# Supplementary Note: Mutations in a Nanobody Modelled on a Putative Restriction Endonuclease Domain

## The starting design and how it sits

The binder is a nanobody, a single antibody domain that reaches its target mainly through three loops, CDR1 to CDR3. The target is a putative restriction endonuclease domain-containing protein, and the sequence shown may be one domain of it. Every structure and every binding outcome below is computed; none is measured.

Target sequence: MAQPIHERRPPERSWREQDLSDLPEDGSRYEIIDGSLHVTPPAGPYHHELADDIRMAMRQAAPEGWRVIREIGVQVPAGNLIPDITVLKVGAPQDRMWAEPAYVALVVEVESPNSRRHDRFAKPALYAEAGIPFYWRVERGDFGPVVYRYELVKEVHYNLLGTVGPDDPVEVTEPWPMRLDPSAWPR

Starting design: QVKLEESGGGSVQTGGSLRLTCAASGRDISKYPFGWFRQAPGKEREFVSGILSKSGRTGYADSVKGRFTISRDNAKNTVDLQMNSLKPEDTAIYYCAASPNYLSFSKNLGKLYWGQGTQVTVSS

Computed backbone of the complex, before any changes:
Amino acid sequence: MAQPIHERRPPERSWREQDLSDLPEDGSRYEIIDGSLHVTPPAGPYHHELADDIRMAMRQAAPEGWRVIREIGVQVPAGNLIPDITVLKVGAPQDRMWAEPAYVALVVEVESPNSRRHDRFAKPALYAEAGIPFYWRVERGDFGPVVYRYELVKEVHYNLLGTVGPDDPVEVTEPWPMRLDPSAWPR
Amino acid sequence: QVKLEESGGGSVQTGGSLRLTCAASGRDISKYPFGWFRQAPGKEREFVSGILSKSGRTGYADSVKGRFTISRDNAKNTVDLQMNSLKPEDTAIYYCAASPNYLSFSKNLGKLYWGQGTQVTVSS
């Protein structure tokens, strides 16, 4: 007789970090959120140029031993995310594929057309749950990039510290003293 | 508290020129960016051009680059749009807009101050 079908499809095993190593290296971003695989198509040249320029601006002022890295994995309680830029504190393991949140001082997310349906507004809650102290969101404005800077409050949510646009370069103090000037970045 | 009035609209033939002027009044008007939007019949309102207050940096929609020039005169509180090499596709109602939050015009349409609009018609 045919096998019983009432229980033939229990919930499949959730996606785990170890499952990611078998995925194609096709330029897509593969993230795990609450056991589900989320796939973002490859970003275009503007996104990469902007993220690179932001990374370089931060690295020029970075204290010794701190690292600013593009597109490394970060472990969060809800799964595995890949921010556009991750700032690692002194002492972060250099051989790990996925960074532990205790070593992460800041994550930066750069908006792109491919992430329009990507849950970028939900990601801040995931980073906050991981205890990451600072979160920046960068969007393309009509006059150039705009940076929204956030600080984690009471390990619960991010509060807006301020915004930086092409007409208002600023000296920021977190994660370390540096000048941010979006007018110098790709428009 | 911000009032915007457009003028300079009208009819021209293809290849012609028009200059639109937006007269602005209100508190702190010189601090905020200004822009021009347009709405053709049956279409959504779209960004045409904008200009920042401090740097004077300008932005243009791809469809008008090289043909339109935005400028502002803070002494007169006016923003002009010089439109050259006009095409029938430029036919629309043109609206002046000002943003009290200057960071992004096209993503904050509901938060902008708007003028009443002025008609531009380009005949073939």

Residues are numbered sequentially along each chain shown, not by an antibody scheme.

In the starting model, CDR2 and CDR3 do most of the work. Binder Leu52 rests against target Phe143 and Asp167, while Lys54 pairs with Asp168 and Ser55 hydrogen-bonds to Asp167. Arg57 reaches backbone groups of target Phe143 and Ser183. In CDR3, Tyr102 lies against Asp167 and Asp168, Leu103 against Tyr148, and Phe105 against Phe143. Ser106 hydrogen-bonds to Asp142, and Lys107 forms a salt bridge with Glu111. The target surface is thus largely acidic, with an exposed aromatic residue, Phe143, in its midst.

Each round applies its mutations to the best design so far.

## Round 1: proline 33 to phenylalanine, isoleucine 51 to leucine, leucine 52 to asparagine, tyrosine 102 to arginine

The modelled interface deteriorates sharply, and the starting design stays in place. Pro33 and Ile51 only graze target Phe143, whereas Leu52 and Tyr102 make fuller contacts with the Phe143 and Asp167 region. The variant has no reliable predicted placement, so its new contacts are unknown. Polar asparagine may be a poor substitute for leucine beside Phe143.

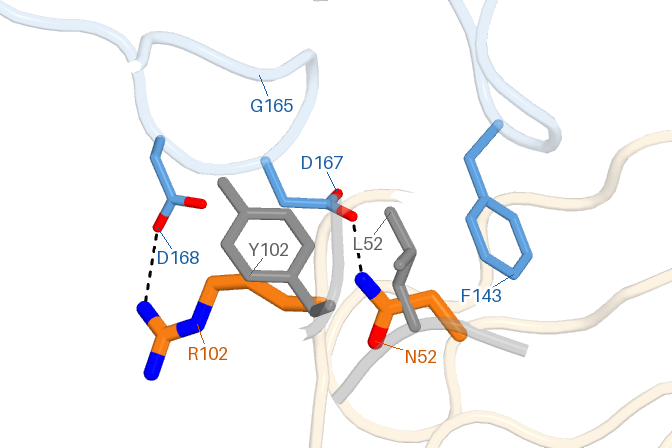
Tyrosine 102 to arginine and leucine 52 to asparagine near target Phe143, Gly165, Asp167 and Asp168; old side chains are gray, new ones orange and target residues blue. Only one of the repeated predictions is pictured each time, with dashes for its possible hydrogen bonds; the description keeps to bonds found in a majority of the models.

## Round 2: serine 53 to lysine, serine 106 to arginine, lysine 107 to arginine

Predicted binding is weaker, so these mutations are not carried forward. Ser53 lightly touches target Asp167, Ser106 hydrogen-bonds to Asp142, and Lys107 pairs with Glu111. Positive side chains should suit these acidic neighbours, yet the model finds no dependable pose. The contacts do not explain the result.

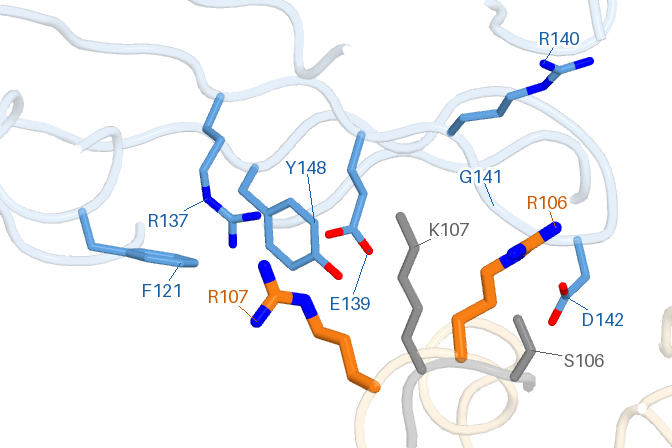
Lysine 107 to arginine and serine 106 to arginine, laid onto the earlier pose, near target Glu139, Arg140, Asp142 and Tyr148.

## Round 3: serine 53 to lysine, tyrosine 102 to phenylalanine, serine 106 to asparagine

Again the modelled interface deteriorates, and the best design so far is unchanged. Phenylalanine keeps the aromatic ring of Tyr102 but drops its hydroxyl; asparagine keeps position 106 polar beside target Asp142. With no trustworthy placement for the variant, the cause remains open.

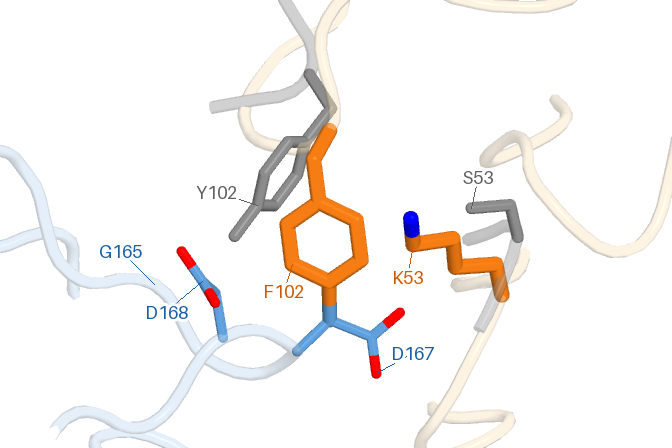
Tyrosine 102 to phenylalanine and serine 53 to lysine near target Gly165, Asp167 and Asp168.

## Round 4: glycine 50 to tryptophan, serine 55 to arginine, threonine 58 to phenylalanine, phenylalanine 105 to lysine

Predicted binding becomes much weaker, and the starting design is kept. Gly50 grazes target Phe143, Ser55 hydrogen-bonds to Asp167, and the backbone of Thr58 hydrogen-bonds to Arg187. Phe105 packs against Phe143. The variant's pose is uncertain, but three of the mutations put much larger side chains into CDR2, so crowding is a plausible reason.

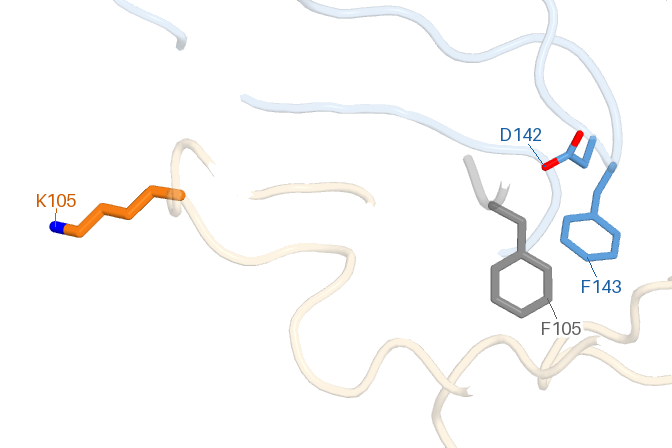
Phenylalanine 105 to lysine, laid onto the earlier pose, near target Asp142 and Phe143.

## Round 5: isoleucine 51 to leucine, leucine 52 to isoleucine, lysine 54 to arginine, tyrosine 102 to phenylalanine

The modelled interface is far worse, and nothing is carried forward. All four are close chemical relatives: the greasy residues stay greasy, the positive charge that faces target Asp168 is kept, and position 102 remains aromatic. No confident placement emerges, and the known contacts give no clear reason for so large a loss.

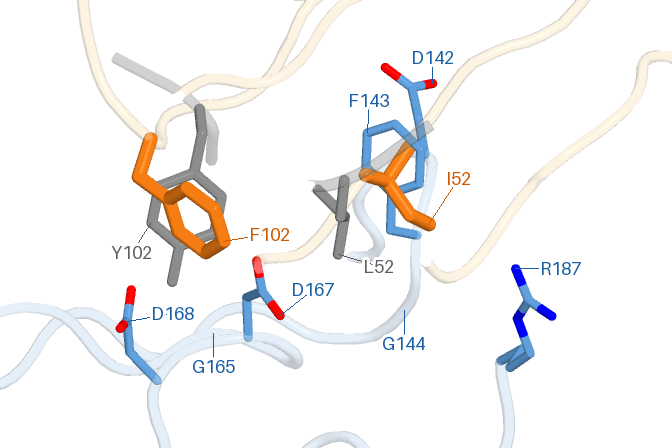
Tyrosine 102 to phenylalanine and leucine 52 to isoleucine, laid onto the earlier pose, near target Phe143, Asp167 and Asp168.

## Round 6: serine 53 to valine, serine 55 to alanine, serine 106 to aspartate

A large drop in predicted binding follows, leaving the best design so far as it was. Alanine 55 lacks the hydroxyl with which serine hydrogen-bonds to target Asp167, though its backbone could still do so. At position 106, aspartate faces target Asp142, and repulsion between the two negative charges probably contributes. The variant's actual contacts cannot be read.

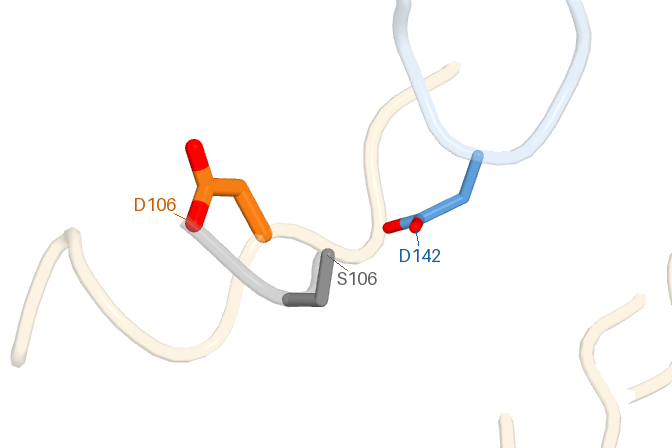
Serine 106 to aspartate, laid onto the earlier pose, near target Asp142.

## Round 7: proline 33 to aspartate, phenylalanine 34 to methionine, serine 106 to arginine, lysine 107 to arginine

Predicted binding is much stronger, and all four mutations enter the best design so far. Arg106 replaces serine's hydrogen bonds with a salt bridge to target Asp142. Arg107 gives up Glu111 for a salt bridge with Glu139, and also hydrogen-bonds to Tyr148. Opposite charges probably help here. Aspartate 33, by contrast, lies near the like-charged Asp167, and position 34 has no steady target contact. The same two arginines failed alongside lysine 53 in round 2, so they are not sufficient in every setting.

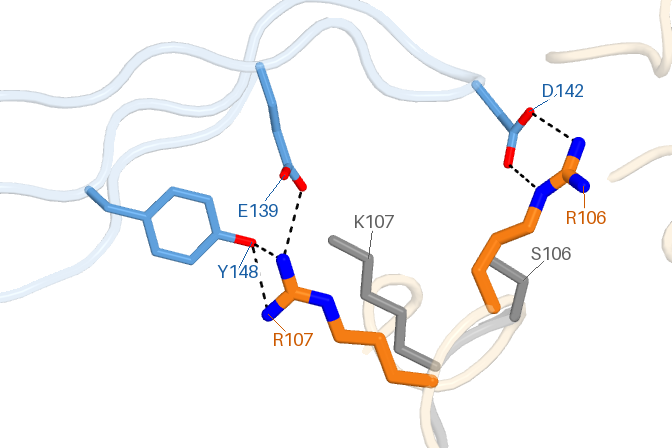
Lysine 107 to arginine and serine 106 to arginine, with the old binder laid onto the new pose, near target Glu139, Asp142 and Tyr148.

## Round 8: serine 53 to lysine, proline 100 to aspartate, leucine 109 to glutamine

The modelled interface improves, and these mutations join the best design so far. Position 53 only skims target Asp167 both before and after, while positions 100 and 109 have no steady target contact in either design. The contacts therefore do not account for the gain, and no single mutation can be credited.

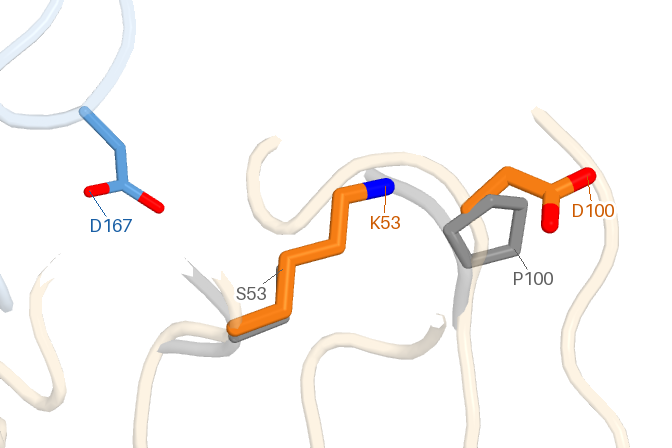
Serine 53 to lysine and proline 100 to aspartate, with target Asp167.

## Round 9: leucine 52 to aspartate, tyrosine 102 to arginine, leucine 103 to asparagine, arginine 106 to tyrosine

Predicted binding is far weaker, so the round 8 design stands. Before the change, Tyr102 hydrogen-bonds to target Asp168, Leu103 packs against Val146 and Thr163, and Arg106 pairs with Asp142. Tyrosine 106 cannot supply that positive charge, which may be part of the loss. The variant has no settled pose to show what replaces these contacts.

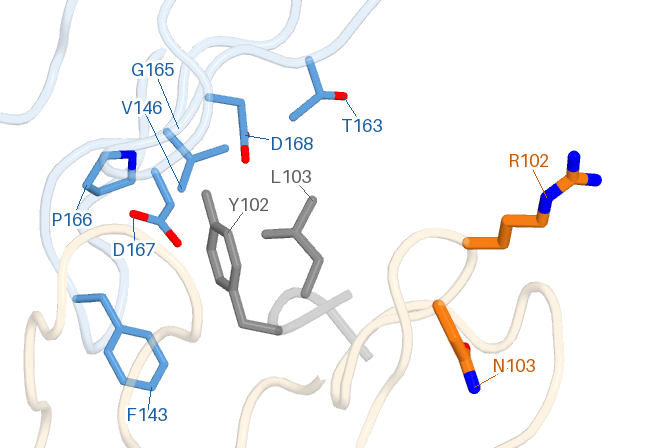
Tyrosine 102 to arginine and leucine 103 to asparagine, laid onto the earlier pose, near target Phe143, Val146, Thr163 and Asp168.

## Round 10: glycine 50 to tyrosine, leucine 52 to isoleucine, arginine 57 to lysine, tyrosine 102 to phenylalanine

The modelled interface deteriorates badly, and the best design so far is retained. Arg57 hydrogen-bonds to backbone groups of target Phe143 and Ser183 and packs against Pro166, despite lying near Arg187. Phenylalanine 102 cannot make tyrosine's side-chain hydrogen bond to Asp168, a likely cost. How the mutated residues would sit is unclear.

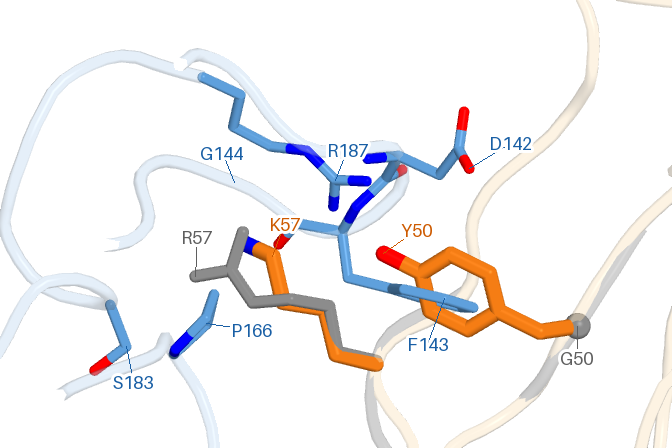
Arginine 57 to lysine and glycine 50 to tyrosine, laid onto the earlier pose, near target Phe143, Pro166, Ser183 and Arg187.

## Round 11: aspartate 33 to proline, lysine 53 to serine, arginine 106 to serine, arginine 107 to lysine

Predicted binding is much weaker, and these returns to starting residues are dropped. Serine 53 gains hydrogen bonds to target Asp167, and proline 33 removes a like charge from its vicinity. Against that, serine 106 keeps only a hydrogen bond to Asp142. Lysine 107 still pairs with Glu139 but loses the hydrogen bond to Tyr148. Losing the charge attraction at position 106 may matter most, though the mutations are not separated.

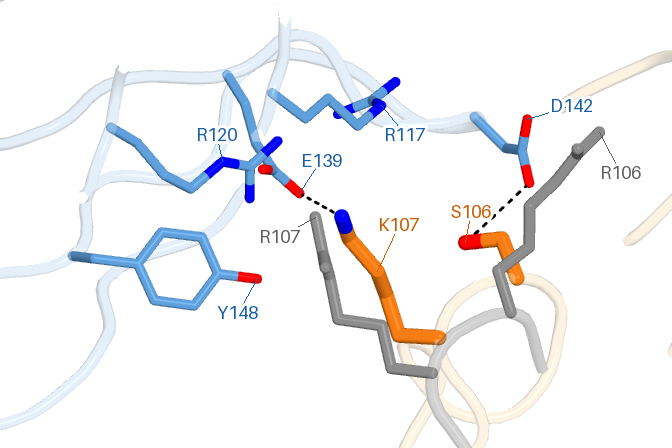
Arginine 107 to lysine and arginine 106 to serine near target Arg120, Glu139, Asp142 and Tyr148.

## Round 12: isoleucine 29 to valine, serine 104 to aspartate, phenylalanine 105 to asparagine, asparagine 108 to aspartate

The modelled interface improves, and all four mutations are carried forward. The pose shifts. Aspartate 104, previously a serine without steady contact, now packs against target Gly141, Asp142 and Phe143, and its side chain hydrogen-bonds to the backbone of Asp142. That bond may outweigh the nearby like charge. Asparagine 105 gives up phenylalanine's contact with Phe143, but Leu103 moves onto that residue. Positions 29 and 108 have no steady target contact.

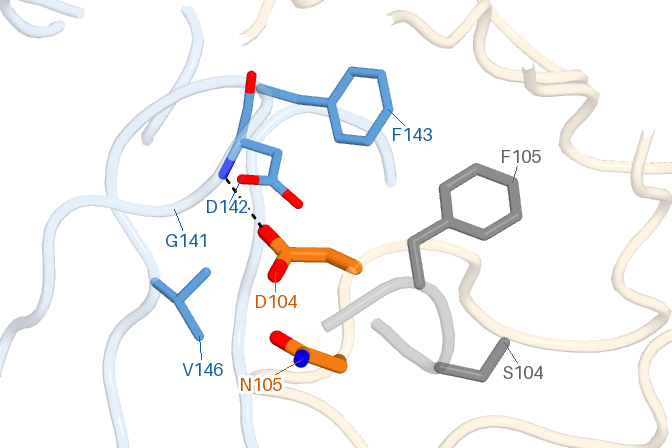
Serine 104 to aspartate and phenylalanine 105 to asparagine, with the old binder laid onto the new pose, near target Gly141, Asp142, Phe143 and Val146.

## Round 13: lysine 53 to arginine, aspartate 100 to proline, asparagine 105 to phenylalanine, arginine 107 to lysine

Predicted binding falls steeply, and the round 12 design remains the best so far. In that design, Arg107 packs against target Val146, Thr163 and Val164, hydrogen-bonds to Thr163, and pairs with Asp168. Lysine 107 swaps all this for a salt bridge with Glu139, close to the like-charged Arg120 and Arg137, which may be unfavourable. Arginine 53 gains a salt bridge with Asp168 and phenylalanine 105 regains Phe143, yet neither rescues the variant.

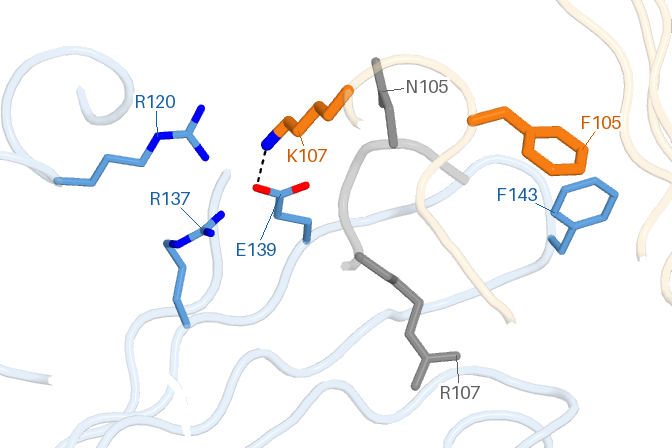
Arginine 107 to lysine and asparagine 105 to phenylalanine, with the old binder laid onto the new pose, near target Arg120, Arg137, Glu139 and Phe143.

## Round 14: glycine 50 to tyrosine, leucine 52 to tyrosine, arginine 57 to lysine, arginine 107 to lysine

The modelled interface is much worse, and the best design so far is untouched. The binder adopts a different pose. Tyrosine 50 packs against target Phe143 and Arg187, and tyrosine 52 hydrogen-bonds to the backbone of Phe143. Lysine 57, however, only brushes Ser183, and lysine 107 touches nothing steadily. The new aromatic contacts probably do not repay what the two arginines provided.

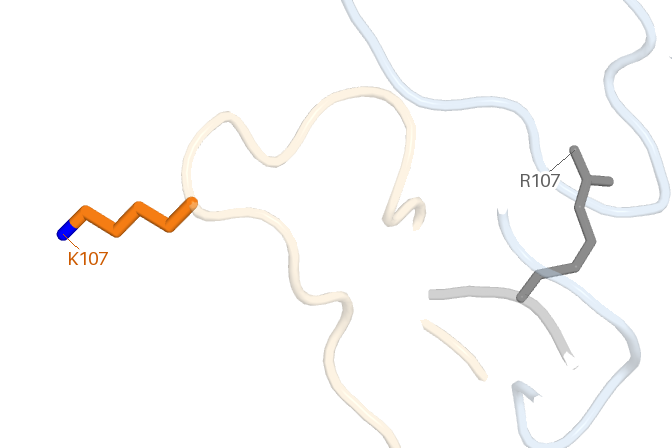
Arginine 107 to lysine, with the old binder laid onto the new pose; no target residue is close enough to be drawn.

## Round 15: isoleucine 51 to leucine, threonine 58 to valine, aspartate 104 to serine

Predicted binding is far weaker, and the mutations are set aside. Leucine 51 still grazes target Phe143, and valine 58 keeps the backbone hydrogen bond to Arg187. Serine 104 loses the packing and hydrogen bond at Asp142, while Arg106 and Tyr102 also lose hydrogen bonds. The smaller serine is the likeliest culprit, but it is not tested alone.

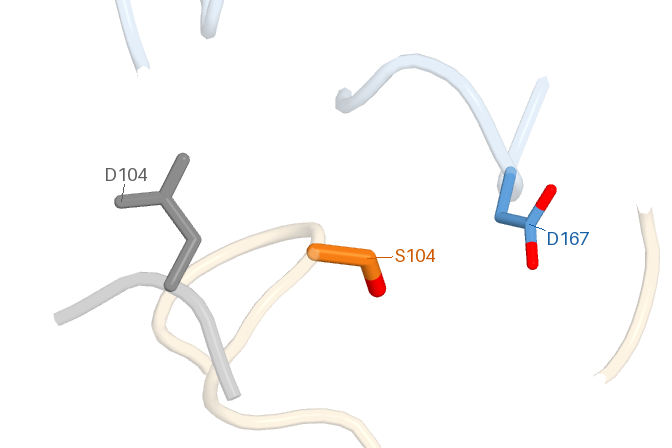
Aspartate 104 to serine, with the old binder laid onto the new pose, near target Asp167.

## Round 16: glycine 50 to tyrosine, leucine 52 to lysine, arginine 107 to valine

The modelled interface deteriorates greatly, and the round 12 design is kept. Valine could suit target Val146 and Val164, but it cannot form arginine's salt bridge with Asp168 or its side-chain hydrogen bonds to Thr163. That loss may contribute; the variant's own placement is unresolved.

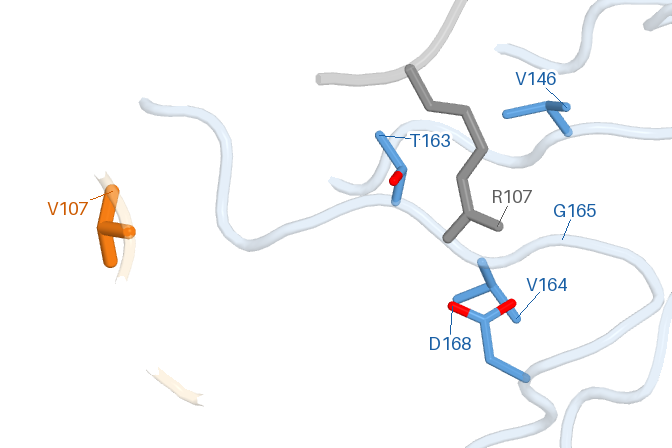
Arginine 107 to valine, laid onto the earlier pose, near target Val146, Thr163, Val164 and Asp168.

## The best design overall

The round 12 design is the best overall, with much stronger predicted binding than the start. It combines the mutations of rounds 7, 8 and 12.

Final design: QVKLEESGGGSVQTGGSLRLTCAASGRDVSKYDMGWFRQAPGKEREFVSGILKKSGRTGYADSVKGRFTISRDNAKNTVDLQMNSLKPEDTAIYYCAASDNYLDNRRDQGKLYWGQGTQVTVSS

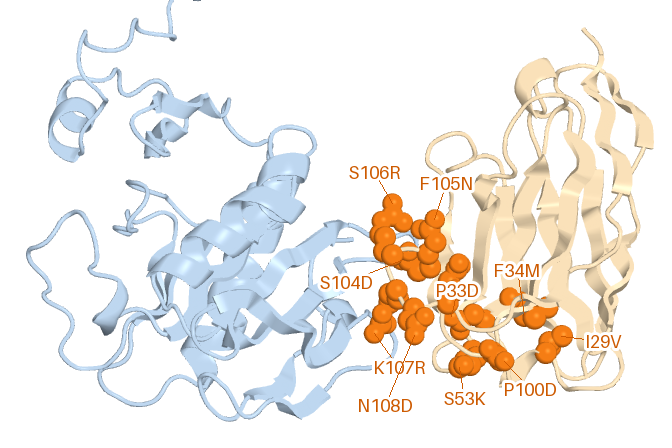
The whole final complex, with the target pale blue, the binder pale orange and side chains that differ from the start as orange spheres.

## What this target wants from a binder

The predictions favor a CDR3 that brings positive charge to the acidic patch. Arginine suits position 106, near target Glu139 and Asp142, and position 107, where it reaches Asp168 and the Val146 to Val164 surface. Lysine or valine at 107 appears only in losing variants of the improved designs. Aspartate at 104 also looks useful, because it hydrogen-bonds to backbone despite its charge.

In CDR2, the predictions favor keeping leucine 52 against Phe143, lysine 54 and serine 55 at Asp167, and arginine 57 near Ser183. Tyrosine 102 is best left able to hydrogen-bond to Asp168. Every replacement tried at these positions sits in a weaker variant, always with other mutations, so each lesson is suggestive rather than proven.

What to avoid is less certain: bulky residues at glycine 50, and negative charge at 106 facing Asp142. Position 53 depends on context, since lysine appears in both weaker and stronger designs. Phenylalanine 105 seems dispensable once Leu103 covers Phe143.